An arginine on an exposed loop stands out in this site on the bacterial mRNA interferase RelE/StbE. The same loop carries methionine, proline and phenylalanine side chains, and a neighboring helix adds more positive charge.

The target sequence is: MDMYEVTLSKAAKKSIENLPMVDRKKLNRLIDSLKTTGPMQPSFRNFSKLGKDTYHCHLSYSWVACWRNENGTLTIEVYYVGSREKAPY

The starting design, an 89-residue helical minibinder, is: MTKVEKIQVFIADFLIGGLKGYKKFIRKFLKKARKMNKKEKIELRFELGRYAEQVEKNLEEDPDDEMEQRLLKLFRYQYRLVDKLVKQS

Computed backbone of the complex, before any changes:
């Protein structure tokens, strides 16, 4: 069923502990969708390609997620989950 | 990028732009979809269905979100358009 392996960075895992429940549910749905269909997720709010292999979307007005998919691999790393203001882009 | 990935970016840009120029967008979307082979069209149809499902889940949590309501109508319409193209292939 899953086509991609999705991991979270140590920092992203820690940030999830502070995520409001609504945003946590959205993140879980994002992760499931990444596993199933890969890094292209235009149905998630404000989805955009940040660079060659990096992507982001908004979980809500205040919270965003960023992920990377190294070209030619079936692995995706969610490397940022956090406030929009502190996002690394 | 694959043809499916390119059209996913095309869709994402339209959404970020606030759905401005709807008729032109649909015309260009169809032009791009018609150039796909049958396997690519089936993949695109699948993705559009997944986008509609994600928006439906968002609306369960916030039924009055006007942008999500518009996105659901868009993705369902795009699904029907591509479904027709698949059946014609």
């Amino acid at each position: 069923m899953d086509m991609y392996e999705v991991t979270l960075s140590k920092a992203a895992k820690k940030s999830i502990e502070n995520l409001p429940m609504v945003d946590r549910k959205k993140l879980n749905r994002l992760i499931d969708s990444l596993k199933t269909t890969g890094p292209m997720q235009p149905s998630f709010r404000n989805f955009s390609k940040l660079g060659k292999d990096t992507y982001h979307c908004h979980l809500s007005y205040s919270w965003v997620a960023c992920w990377r998919n190294e070209n030619g691999t079936l692995t995706i790393e969610v490397y940022y989950v956090g406030s929009r203001e502190k996002a690394p882009y | 990028m694959t043809k499916v990935e390119k059209i996913q970016v095309f869709i994402a840009d339209f959404l970020i732009g606030g759905l401005k120029g709807y008729k032109k967008f649909i015309r260009k979307f169809l032009k791009k979809a018609r150039k796909m082979n049958k396997k690519e069209k089936i993949e695109l149809r699948f993705e559009l269905g997944r986008y509609a499902e994600q928006v439906e889940k968002n609306l369960e949590e916030d039924p009055d979100d006007e942008m999500e309501q518009r996105l659901l109508k868009l993705f369902r319409y795009q699904y029907r358009l591509v479904d027709k193209l698949v059946k014609q292939s």

All structures here are predicted, and every change in binding is a computational model's assessment of them, not a measurement.

At the start, the binder's D65 and E68 form salt bridges with that arginine, the target's R45. Binder helix 1 lies against the target's M40 and F47, while helix 3 meets its R29, T37 and P42 through F44. Each variant is compared with the parent, meaning the best design so far.

What does E to Q at position 61, in the binder's helix 3, do to the complex?

The variant scores below the parent, which is kept. E61 only grazes the target's V22 and K25, and the model finds no reliable binding arrangement with Q61. Glutamine is similar in size but neutral, so the acid may contribute a longer-range attraction to this basic part of the target.

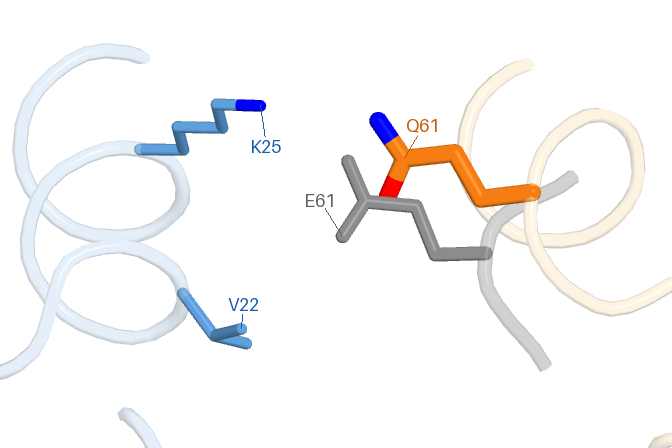
E to Q at position 61, with the old side chain in gray, the new one in orange, and the target's V22 and K25 in blue. Only one of the repeated predictions is pictured each time, with dashes for its possible hydrogen bonds; the text goes by what most predictions agree on, which may be fewer bonds.

How does I to Y at position 16, in helix 1, fare?

It ranks lower and is set aside. The binder's I16 makes light contact with the target's F47 and S48, whereas the tyrosine variant's placement is uncertain. A larger ring with a polar tip may fit this edge poorly, though no specific clash is established.

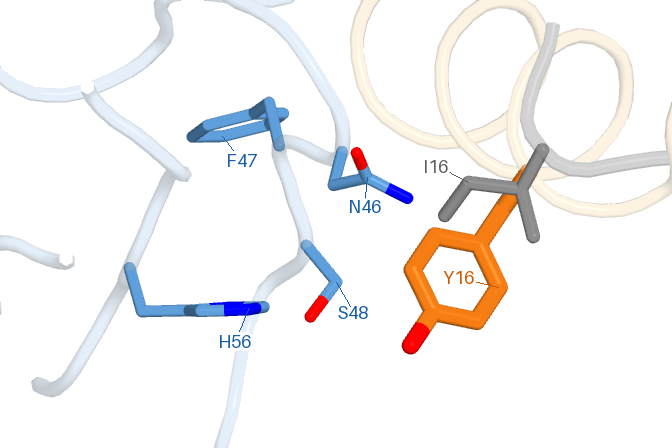
I to Y at position 16, beside the target's N46, F47, S48 and H56.

What follows from Y to S at position 51, in helix 3?

This replacement is predicted to destabilize the complex greatly. In the parent, Y51 rests against the target's P42 and S43; with serine, no dependable pose emerges. Aromatic rings stack well on proline, and serine is probably too small to cover that surface. The tyrosine stays.

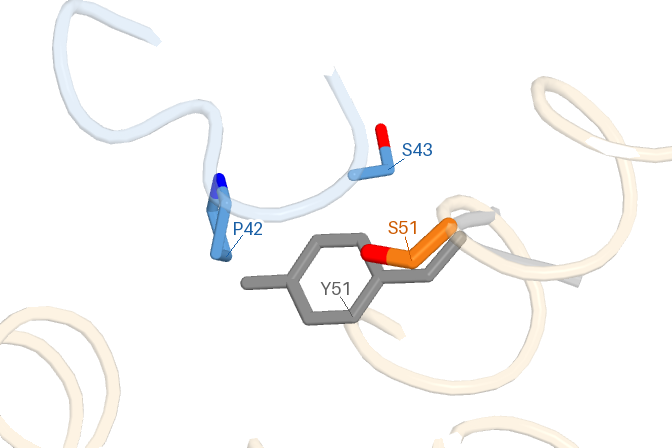
Y to S at position 51, with the target's P42 and S43.

Where does E to Q at position 68, in helix 4, rank?

It ranks far lower than the parent. The binder's E68 pairs with the target's R45, and the model cannot settle on a complex once it becomes glutamine. Because the amide keeps roughly the same shape and can still form hydrogen bonds, the missing charge is the likely cause.

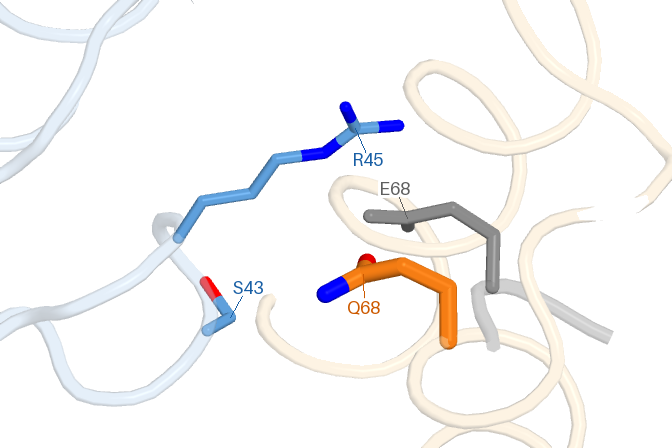
E to Q at position 68, with the target's S43 and R45.

And what of E to K at position 68?

By the model, this variant is much less likely to bind, and its docking is unresolved. Lysine puts a positive charge where glutamate forms a salt bridge to the target's R45, plausibly turning attraction into repulsion. The parent keeps E68.

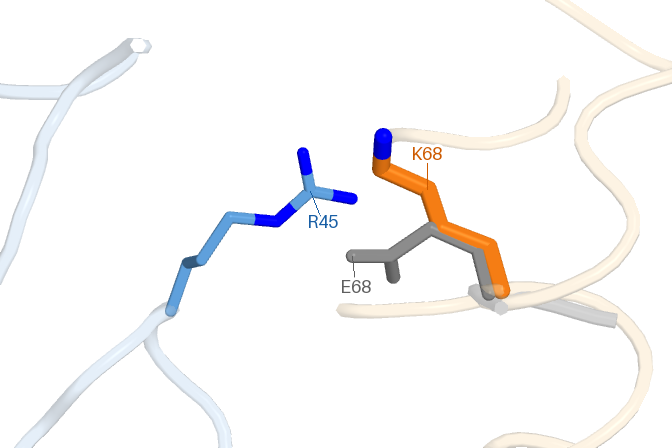
E to K at position 68, laid onto the parent's pose near the target's R45.

What happens with M to Q at position 1, the binder's amino terminus?

The variant scores far below the parent and is dropped. The binder's M1 merely brushes the target's M40 and K49, yet the glutamine version cannot be placed reliably. Such faint contacts do not explain so large a loss.

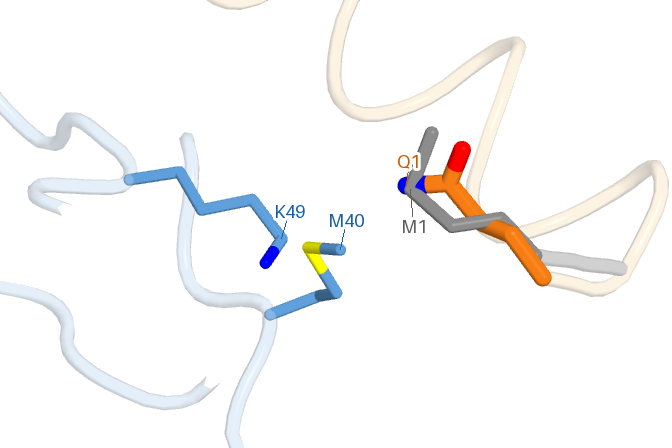
M to Q at position 1, laid onto the parent's pose with the target's M40 and K49.

How does the model judge E to F at position 5, in helix 1?

It ranks the variant much lower, so E5 remains. The glutamate lies against the target's M40, while phenylalanine yields no trustworthy pose. A methionine would ordinarily be a good neighbor for an aromatic ring, so the contacts leave this result unexplained.

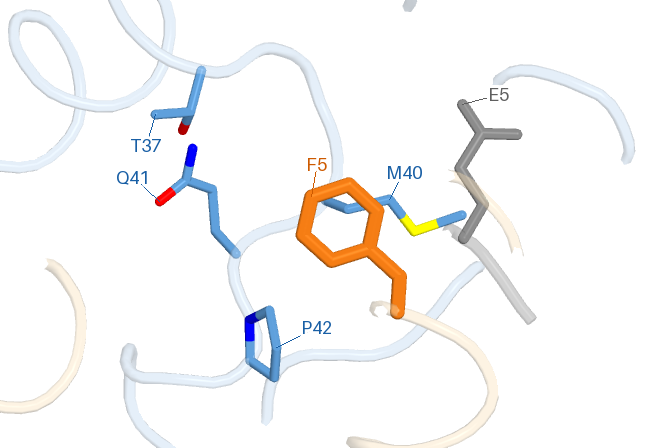
E to F at position 5, laid onto the parent's pose with the target's T37, M40, Q41 and P42.

What is the effect of E to L at position 68?

Leucine is predicted to destabilize the complex severely, leaving its geometry in doubt. It offers nonpolar surface but cannot reproduce glutamate's salt bridge to the target's R45. With amide, basic and hydrophobic replacements all far behind the parent, negative charge appears to be what counts here.

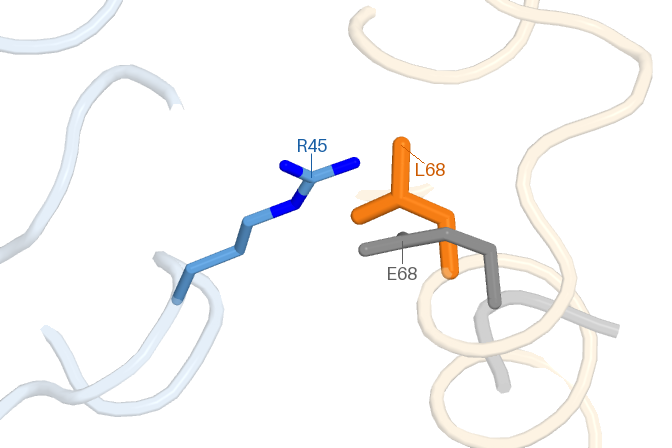
E to L at position 68, with the target's R45.

Does R to K at position 80, in helix 4, change the ranking?

The variant scores about level with the parent and is not carried forward. Neither side chain keeps a steady contact with the target, and both are positive, so the interface presumably feels little difference.

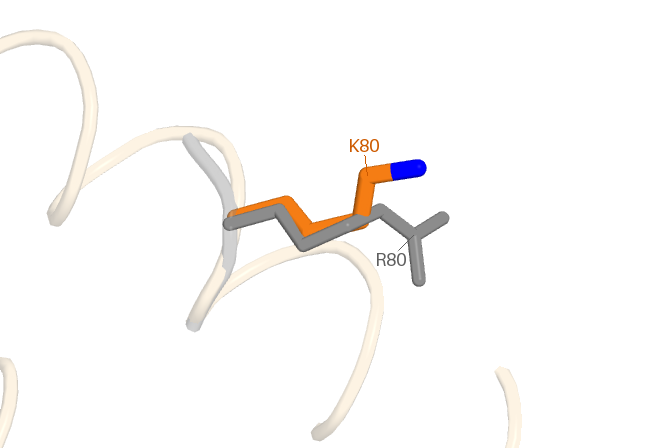
R to K at position 80, with no target residue near enough to be drawn.

What comes of D to H at position 65, in the loop before helix 4?

The model finds this variant far less likely to bind. The binder's D65 forms a salt bridge with the target's R45, and no convincing complex appears with histidine. The replacement both removes a charge and adds a bulky ring, and this variant alone cannot separate those effects.

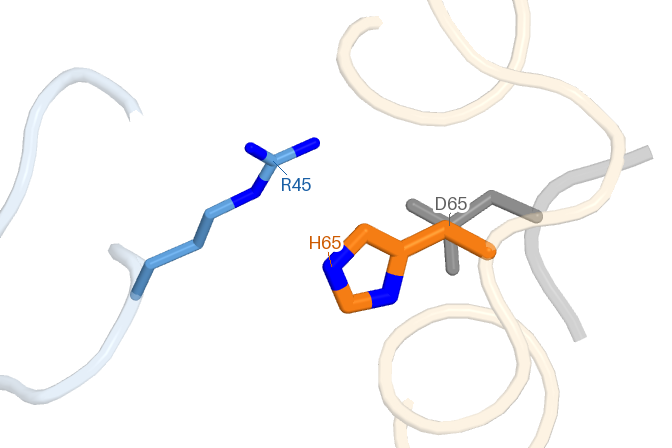
D to H at position 65, with the target's R45.

How does D to N at position 65 compare with the parent?

The two rank about the same, and D65 is retained. Asparagine gives up the salt bridge to the target's R45 and makes no lasting contact in its place, so that bridge seems dispensable. Histidine's penalty therefore more probably reflects its size or shape in the binder's loop.

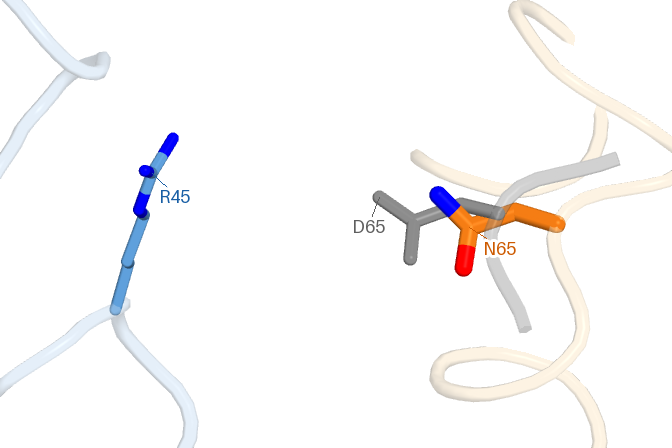
D to N at position 65, with the target's R45.

What does the model make of E to K at position 61?

The variant scores far below the parent and is discarded. E61 sits at the fringe of the target's V22 and K25, and the lysine version has no well-defined pose. Reversing the charge costs more than neutralizing it with glutamine, which suggests repulsion from the target's basic helix.

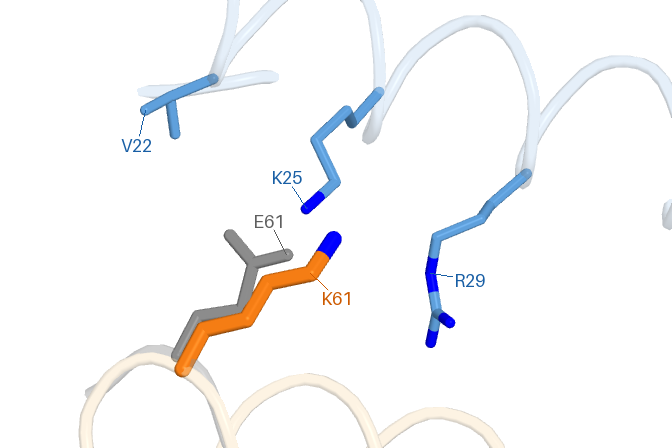
E to K at position 61, laid onto the parent's pose with the target's V22, K25 and R29.

How does E to I at position 47, in helix 3, turn out?

It is predicted to stabilize the complex greatly, and this variant becomes the parent. Both side chains lie against the target's T37, but isoleucine can probably cover the threonine's methyl group without the cost of burying a charge.

Contacts along binder helix 1 shift too, and may contribute. E5 leaves the target's M40 and hydrogen bonds to its Y4, Q8 gains a hydrogen bond to the backbone of T37, and A12 trades the target's F47 for P42.

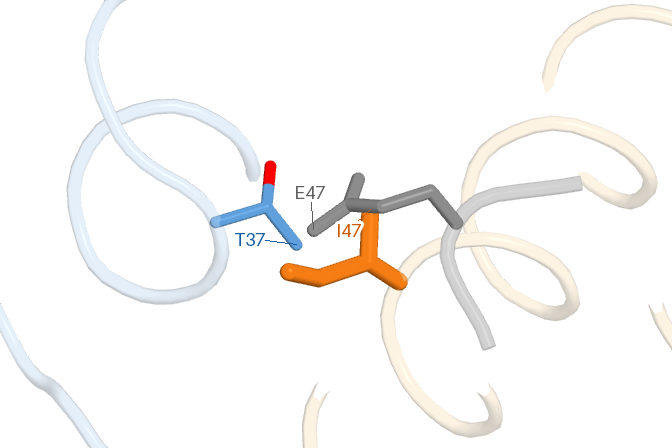
E to I at position 47, with the target's T37.

What results from N to E at position 58, also in helix 3?

The variant ranks lower, so N58 stays. In the parent, this asparagine hydrogen bonds to the backbone of the target's S43, rests against R45, and hydrogen bonds to that arginine through its own backbone. Glutamate instead forms salt bridges with the target's R29 and R45, while the binder's A12 regains F47 and its Q54 hydrogen bonds to R29. These gains apparently fail to repay the lost fit of an amide, which can donate a hydrogen bond as a carboxylate cannot.

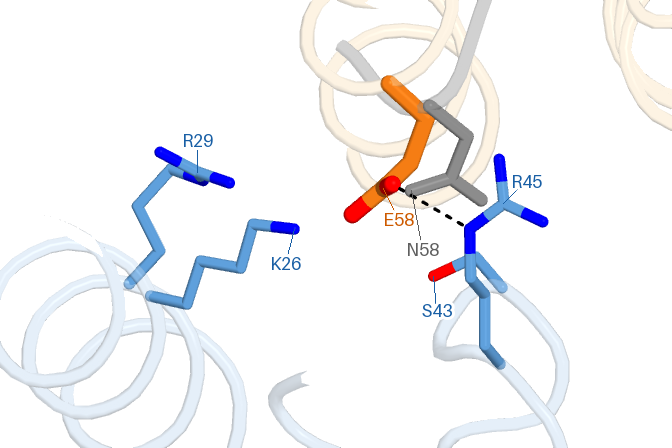
N to E at position 58, with the target's K26, R29, S43 and R45.

Where does L to M at position 15, in helix 1, leave the design?

Predicted binding is essentially unchanged, and the parent keeps L15. Either side chain sits against the target's P42, suggesting that both supply adequate nonpolar surface. The binder's D13 gains a salt bridge to the target's K49 and its I16 settles against F47, without a clear benefit.

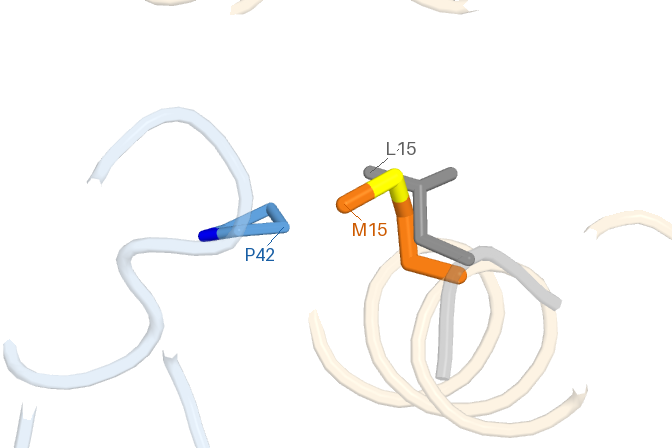
L to M at position 15, with the target's P42.

What happens with E to W at position 5?

This variant scores above the parent and takes its place, carrying I47 along. Glutamate's hydrogen bond to the target's Y4 gives way to tryptophan packing against P39 and M40, and the binder's D13 gains a salt bridge with the target's K49. The broad indole ring plausibly suits this nonpolar patch. Phenylalanine scores poorly here, but in a parent that still has E47, so the difference could lie in the ring itself or in the shifted contacts of helix 1.

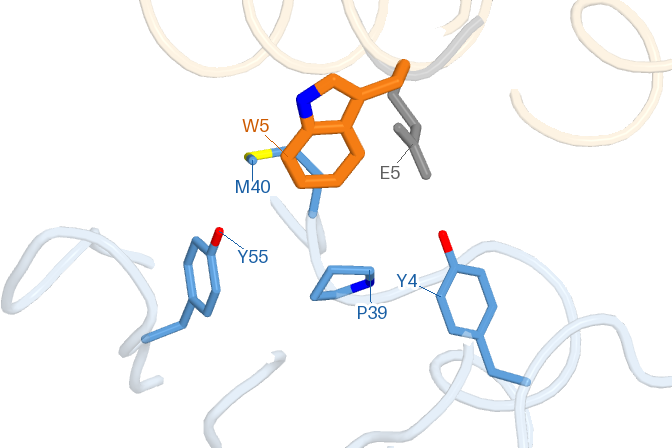
E to W at position 5, with the target's Y4, P39, M40 and Y55.

How does E to R at position 43, in helix 3, fare?

By the model, the variant is more likely to bind, and it becomes the parent. The binder's E43 has no consistent partner on the target, whereas R43 lies against the target's M3 and hydrogen bonds to the backbone of T36. Arginine's long reach and hydrogen-donating tip probably account for the gain.

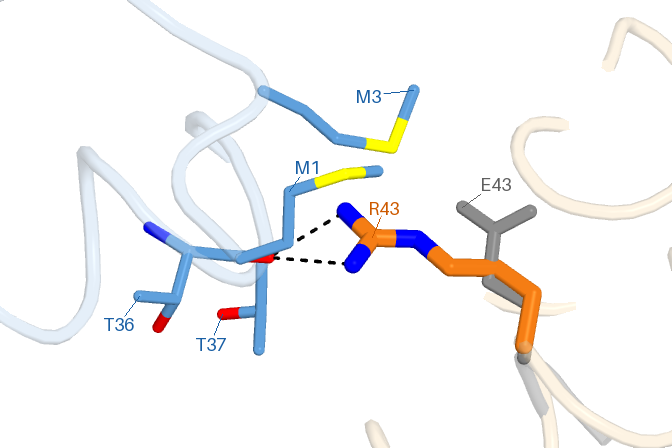
E to R at position 43, with the target's M1, M3, T36 and T37.

The best design overall combines W5, R43 and I47: MTKVWKIQVFIADFLIGGLKGYKKFIRKFLKKARKMNKKEKIRLRFILGRYAEQVEKNLEEDPDDEMEQRLLKLFRYQYRLVDKLVKQS

It ranks far higher than the start, and its interface is predicted with confidence.

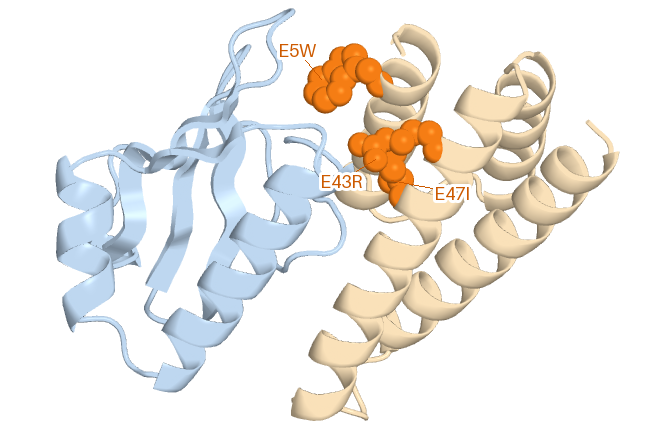
The whole final complex, with the target in pale blue, the binder in pale orange, and side chains that differ from the start as orange spheres.

Against this target, the predictions favor nonpolar cover for the stretch from T37 to P42. That means isoleucine at binder position 47 against T37, tyrosine at 51 against P42 and S43, and, with I47 present, tryptophan at 5 against P39 and M40. Leucine and methionine serve about equally at 15. At binder position 43, arginine is preferred to glutamate and reaches the target's M3 and the backbone of T36.

Around the target's R45, the model favors an acid at binder position 68 and asparagine at 58, while 65 accepts either aspartate or asparagine. Another acid belongs at 61, which pairs with the target's K26 in the final design. The predictions argue against neutralizing or reversing the charge at 61 or 68, shrinking Y51 to serine, or exchanging N58's hydrogen bonds for salt bridges. They also disfavor histidine at 65, tyrosine at 16, glutamine at 1 and phenylalanine at 5, at least in the starting design.